Engineer: This site on a bacterial carbonic anhydrase mixes greasy side chains with arginines, so a binder must cover nonpolar surface while accommodating charge.

The target is: MSLKRVAGKSDIRELHRETPIADWLRYHNLWEGPHSYEAPKLLIVTCMDYRIHLHVPERFAYVLRLAGANLRHREFDLACVLAFAGIRHVCLVGHTDCAMESLKDKREVFASGLQRVGGWSKTGAELQFDLCAPRLNLPNVIDFILFEGAWLERRFPGILVAPLIYDVKDGALYQIVRQS

The starting minibinder is: DDYDEEYYRKEYKKQLEAVLKAAERLKKTKTLTPIERDFAVSPAREFIRWYAANFGDDPDDLLAFL

The predicted pose of the binder on its target:
Amino acid sequence: MSLKRVAGKSDIRELHRETPIADWLRYHNLWEGPHSYEAPKLLIVTCMDYRIHLHVPERFAYVLRLAGANLRHREFDLACVLAFAGIRHVCLVGHTDCAMESLKDKREVFASGLQRVGGWSKTGAELQFDLCAPRLNLPNVIDFILFEGAWLERRFPGILVAPLIYDVKDGALYQIVRQS
Amino acid sequence: DDYDEEYYRKEYKKQLEAVLKAAERLKKTKTLTPIERDFAVSPAREFIRWYAANFGDDPDDLLAFL
């Protein structure tokens, strides 16, 4: 798999071109389109990493910021947005240099930090990590976003999910494409 | 269709095995407060249910570790 920067409408996958997904890709990368909307058209799910600076028109989108863009304990938040706002389009946005890709290697750093800052016992901090970290560790953010996007569409058959990557170096959105 | 489901099935199985191993340690641990224990157990329980629903394992056997 490789990444393709969206530099114009012709770069956008045909499946997404006539949807709010394309509207966001053009606005975010190119500053094209309306600066405000009457009501939200999109849900954006991405990481809480402070380096992510989203460009979003006023009233255009709901935004969820979660470690690694991982929705596996926030399904009700997602369902609320779909049900109450009538949202049918979701951008699931991972990012480059994602710390969650190496979470499994950070047990000692986590345990030490939680003891110092959080006041937990060593044993408690280690168990918190051991029970919770495996499901949050991303083996590869690109493959994770693709799998979760397909899973979300199976879970909610009426929605369309665009798996995307935000590059922290240039601040642009990229599509995930097959290498030819 | 742009992802390798068999690769991800193996990866999630590794995650499950790590969680179950930690659950065995949790059962042997006597020094956690009830809040610390619940904070660790609740997300692990939710992951196990998600895993069983997506990959066909019996959740009751897996949940017994918590």

Analyst: Every structure and binding effect here is computed, not measured. The starting design, our incumbent, has no reliable pose on the target.

Engineer: What does Tyr12Lys+Arg25Tyr do to the binder?

Analyst: The modelled interaction is about unchanged, so the incumbent stays. In the first helix, Lys12 finds no lasting partner, and Tyr25 only grazes target Thr123 and Leu127.

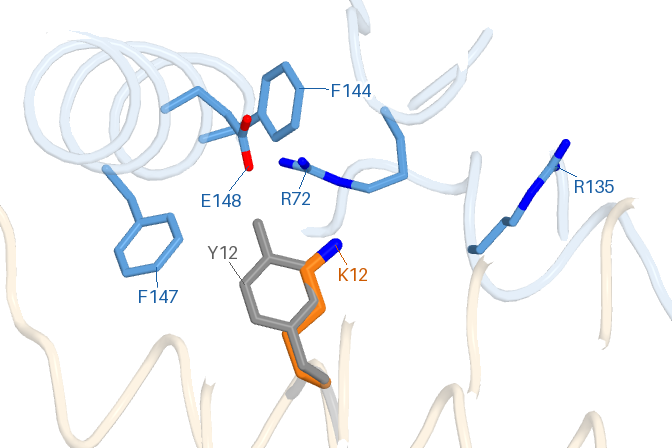
Tyr12Lys near target Arg72 and Phe147, with the old side chain gray, the new orange and the target's residues blue. Each close-up shows one of several predicted models, with close polar atoms joined by dashes; some don't hold up in repeat predictions, and the text doesn't count them.

Engineer: And Asp2Asn+Glu36Pro?

Analyst: That is expected to be a weaker binder. Neither design docks reliably, so contacts cannot explain it, though proline may strain the second helix.

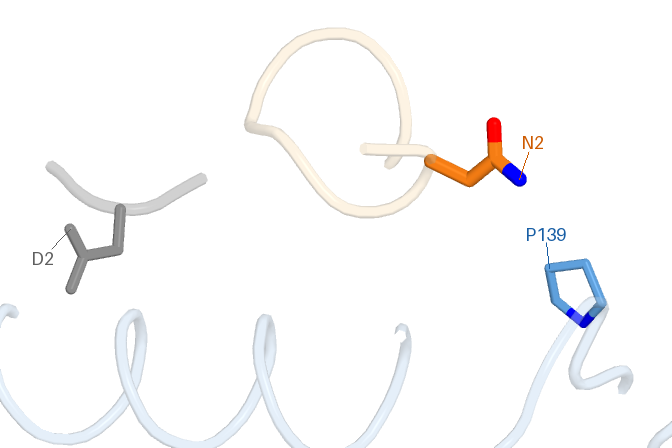
Asp2Asn near target Pro139.

Engineer: What about Leu26Ile+Thr29Trp?

Analyst: The modelled interaction gets weaker. The swaps put a branched residue in the first helix and a bulky ring in the following loop, but the pose remains too uncertain to say why they lose.

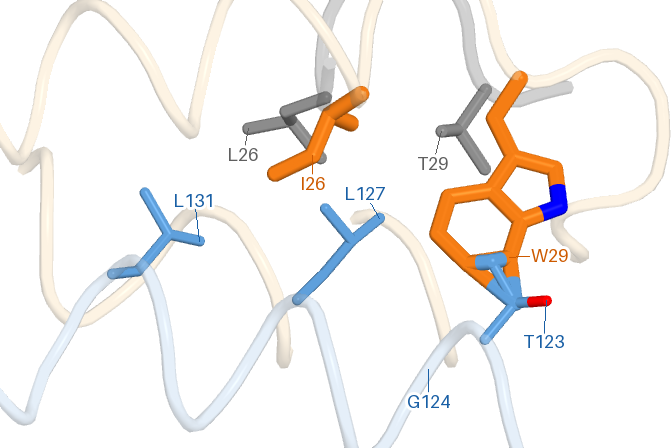
Leu26Ile+Thr29Trp near target Thr123, Leu127 and Leu131.

Engineer: Asp2Met+Arg25Lys?

Analyst: Predicted binding holds level. Removing an N-terminal charge and exchanging one basic residue for another leaves the pose unresolved.

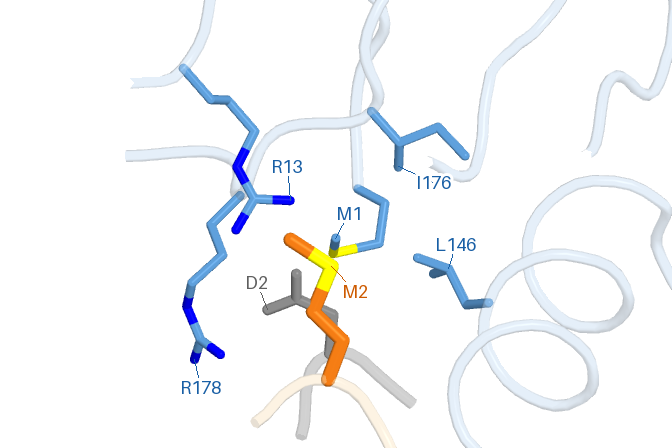
Asp2Met near target Met1, Arg13 and Arg178.

Engineer: How does Tyr3Glu+Glu46Asp fare?

Analyst: The modelled strength is much the same. Glu3 makes no stable contact, while Asp46, in the second helix, rests on target His73 and hydrogen-bonds to it through its backbone.

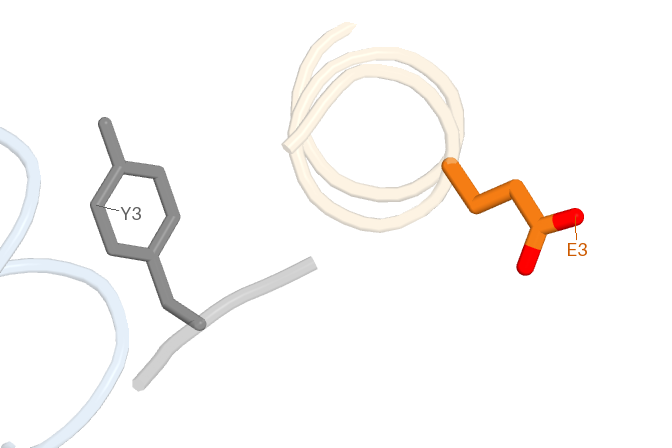
Tyr3Glu, with no target residue close enough to draw.

Engineer: And Val19Glu+Phe55Leu?

Analyst: A weaker binder is expected. The first helix trades a nonpolar group for a charge and the second loses a ring, but without a dependable pose the cause is unclear.

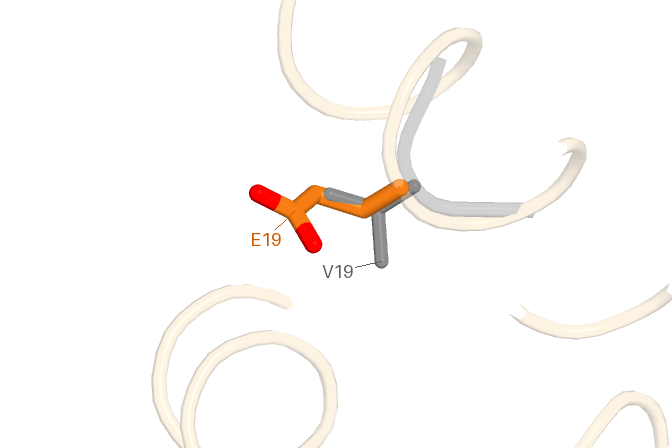
Val19Glu, with no target residue close enough to draw.

Engineer: What comes of Ala22Ser+Phe47Leu?

Analyst: The modelled interaction weakens, again with no settled pose. Serine suits helices less than alanine and leucine is smaller than phenylalanine, so either might matter.

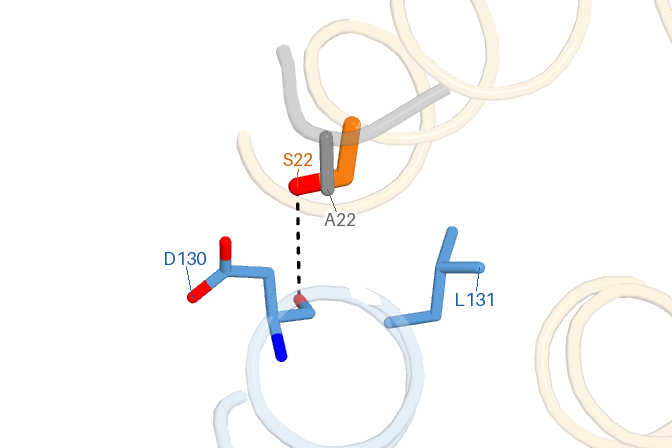
Ala22Ser near target Asp130 and Leu131.

Engineer: Asp2Leu+Tyr12Arg?

Analyst: Predicted binding is about the same, so the starting design remains the incumbent. Leu2 lies against target Met1 and Leu146, and Arg12 against Phe144 and Arg72. Repulsion between the arginines may offset that packing.

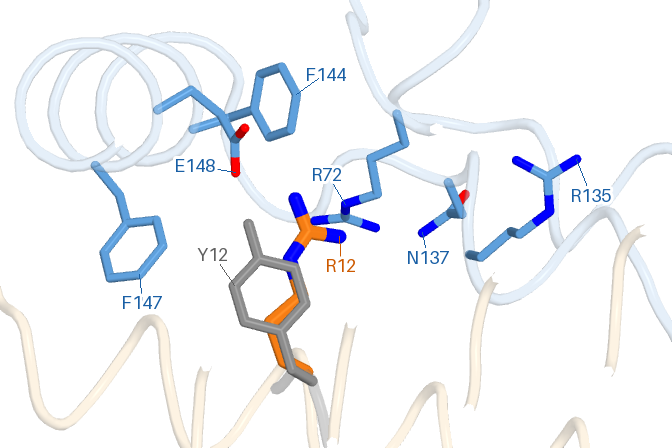
Tyr12Arg near target Arg72 and Phe144.

Engineer: What does this round's Tyr12His+Ala18Leu give?

Analyst: The modelled interaction gets stronger, making this the incumbent. Where the start had no defined contacts, His12 touches and hydrogen-bonds to target Arg72, and Leu18 covers Pro134. Mostly neutral histidine may suit an arginine neighbour better than lysine or arginine does, but Leu18's nonpolar contact could equally explain the gain.

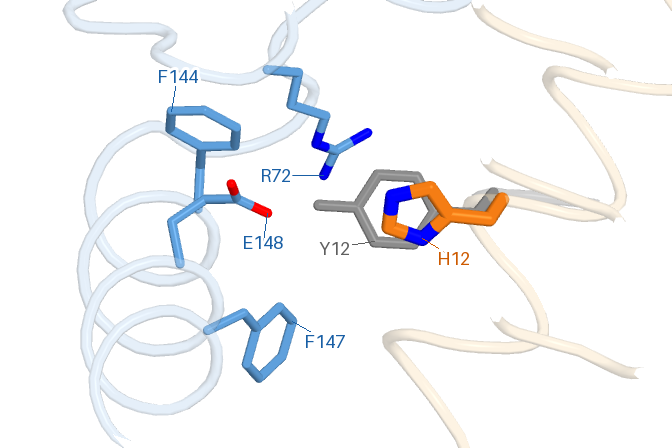
Tyr12His near target Arg72, Phe147 and Glu148.

Engineer: And Tyr8Leu+Leu32Ala on that design?

Analyst: It is expected to be a weaker binder, and its pose becomes uncertain. The incumbent's Tyr8 hydrogen-bonds to target Arg72 and Glu148 and lies against Phe147 and Trp151, while loop residue Leu32 covers Thr123 and Leu127. Losing the phenol ring, the loop's nonpolar reach or both probably costs it.

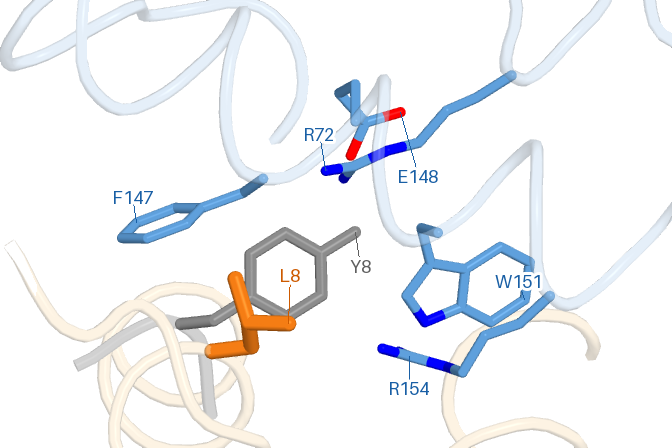
Tyr8Leu near target Arg72, Phe147, Glu148 and Trp151.

Engineer: Phe39Ala+Pro43Ala?

Analyst: The modelled interaction gets much stronger, and both swaps carry forward. In the second helix, Phe39 meets target Trp120 and Pro43 meets Cys132, whereas the alanines only brush that surface. Binder Glu36 gains contact with Gly124, although Val19 and Ala44 leave Leu131 and Ala40 loses its backbone hydrogen bond to Gln128. Removing a bulky ring and a helix-kinking proline may let the helix seat better, but their shares cannot be separated.

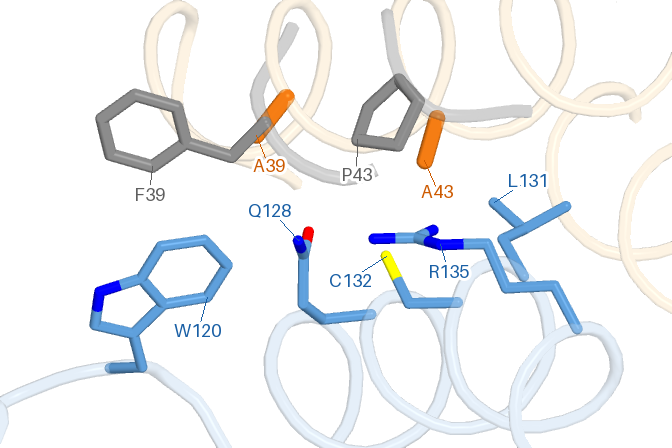
Phe39Ala+Pro43Ala near target Trp120, Leu131 and Cys132.

Engineer: What about Glu36Arg+Ala40His?

Analyst: A far weaker binder is expected, with no trustworthy pose. The incumbent's Glu36 lies on target Trp120 and Gly124 and hydrogen-bonds to Ser121, including its backbone. Arginine cannot accept those bonds as a carboxylate can, and histidine may crowd Gln128 and Leu131, which Ala40 just skims.

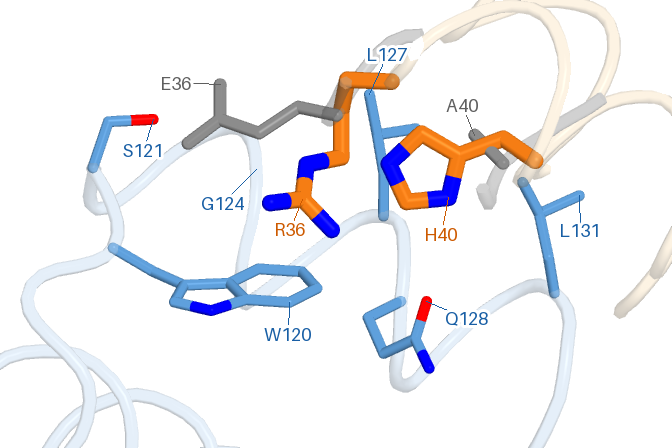
Glu36Arg+Ala40His near target Trp120, Ser121, Gln128 and Leu131.

Engineer: Val19Ala+Trp50Pro?

Analyst: The modelled interaction weakens sharply, and the pose is no longer reliable. In the incumbent, Val19 touches target Pro134 and Trp50 lies against Arg72 and His73. Both swaps remove packing surface, and proline probably also distorts the second helix.

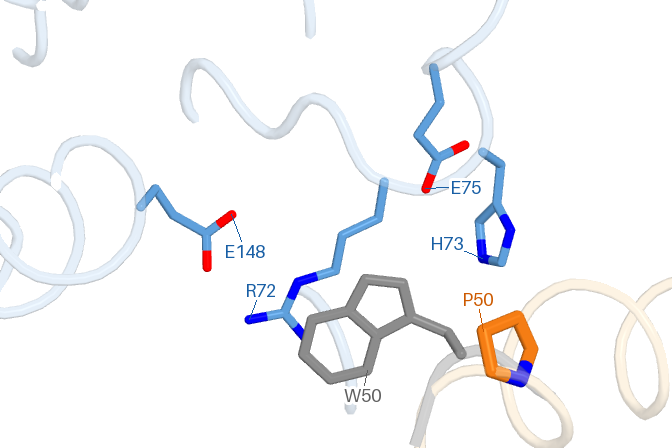
Trp50Pro near target Arg72, His73 and Glu75.

Engineer: How about Asp2Glu+Tyr8Asn?

Analyst: Predicted binding gets weaker. Position 2 moves from grazing target Arg178 to touching Met1. Asn8 still meets Phe147 but lacks tyrosine's hydrogen bonds to Arg72 and Glu148. Binder Glu46 gains a salt bridge to Arg135 as Gln15 stops packing there. Both replacements of Tyr8 lose, suggesting that its ring and hydroxyl matter, though neither comes alone.

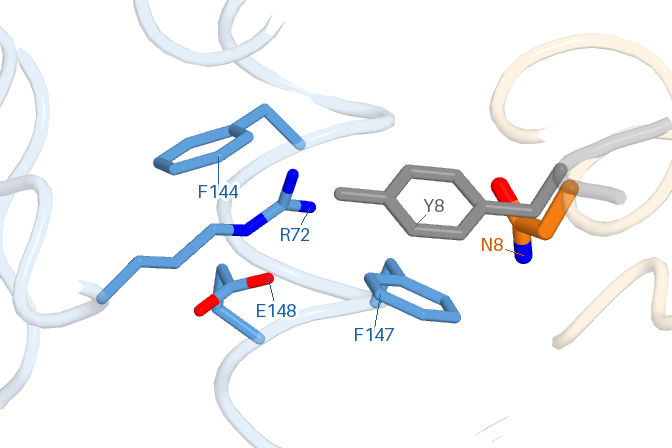
Tyr8Asn near target Arg72, Phe147 and Glu148.

Engineer: And Tyr3Phe+Leu32Phe?

Analyst: This is expected to be a much weaker binder. Phe3 adds target Ala150, Trp151 and Arg154 to tyrosine's contact with Phe147, and Phe32 adds Gly124 to leucine's Thr123 and Leu127. Binder Tyr8, Val19 and Trp50 also gain contacts, while Glu36 leaves Gly124. Phe32 may displace it, but the contacts do not readily explain so large a loss.

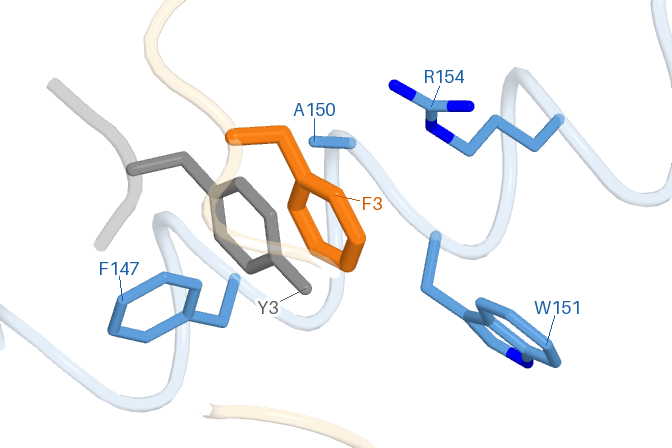
Tyr3Phe near target Phe147, Ala150, Trp151 and Arg154.

Engineer: Glu36Thr+Ala40Asp?

Analyst: The modelled interaction gets far weaker, and the docking turns uncertain. Threonine is probably too short to reproduce glutamate's bonds to target Ser121, and Asp40 would put a charge beside Leu131, where alanine sits lightly.

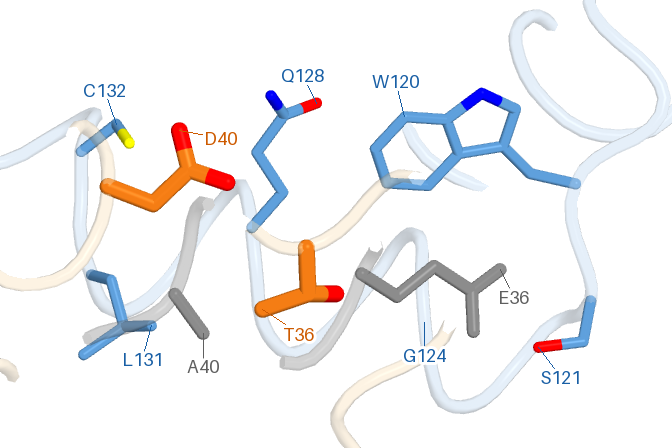
Glu36Thr+Ala40Asp near target Ser121, Gln128 and Leu131.

Engineer: What does Gln15Ala+Ala53Asp do?

Analyst: It is expected to be a stronger binder and becomes the incumbent. Ala15 keeps glutamine's packing on target Pro134 but gives up contact with Arg135 and hydrogen bonds to the Pro134 and Asn137 backbones. Ala53 has no steady partner, while Asp53 sits near like-charged Glu75. Neither change obviously helps, so the benefit may come from reseating. Binder Tyr8 gains a hydrogen bond to the Phe144 backbone, and Ala39 and Ala43 settle onto Trp120 and Leu131, although His12 loses its bond to Arg72 and Thr29 leaves Leu127.

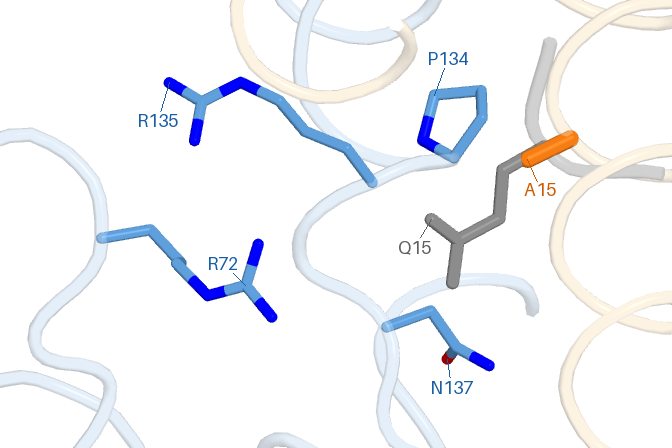
Gln15Ala near target Pro134, Arg135 and Asn137.

Engineer: Which design is best overall?

Analyst: This incumbent, carrying Tyr12His+Gln15Ala+Ala18Leu+Phe39Ala+Pro43Ala+Ala53Asp. It has a confident modelled interface and is expected to be a far stronger binder than the start.

Its sequence is: DDYDEEYYRKEHKKALELVLKAAERLKKTKTLTPIERDAAVSAAREFIRWYADNFGDDPDDLLAFL

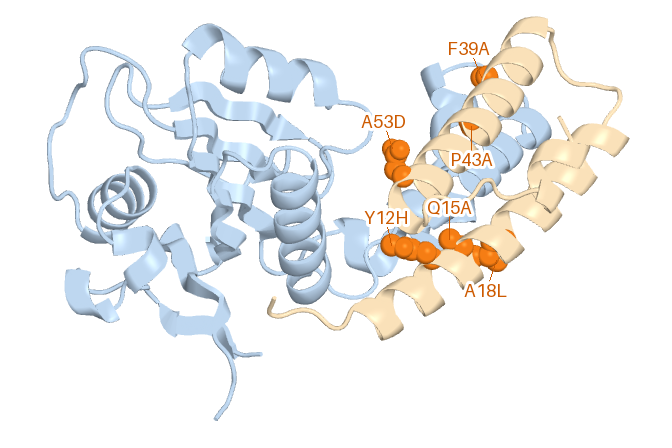
The final complex, with the target pale blue, the binder pale orange and side chains that differ from the start as orange spheres.

Engineer: So what does this target want?

Analyst: The predictions favor nonpolar cover with polar partners around it. Binder Ala15, Leu18 and Val19 cover target Pro134, while Leu26 and Leu32 cover Leu127. Binder Tyr3, Tyr8 and His12 gather on target Phe147, with Tyr8 now hydrogen-bonding to the Asp143 and Phe144 backbones, and binder Trp50 lies against Arg72 and Arg135. Binder Glu36 bonds to target Ser121. Salt bridges join binder Asp2 to Arg13 and Arg178, Arg25 to Asp130, Glu46 to Arg135, and Arg49 to Glu75.

They also favor small, helix-friendly residues at binder positions 39, 40 and 43, facing target Trp120 and Leu131. They disfavor proline in the second helix, bulk or charge at 40, replacing Tyr8 or Glu36, and shrinking or enlarging Leu32. Since all swaps come in pairs, each single-position lesson is an inference, and extra contacts alone do not ensure stronger predicted binding.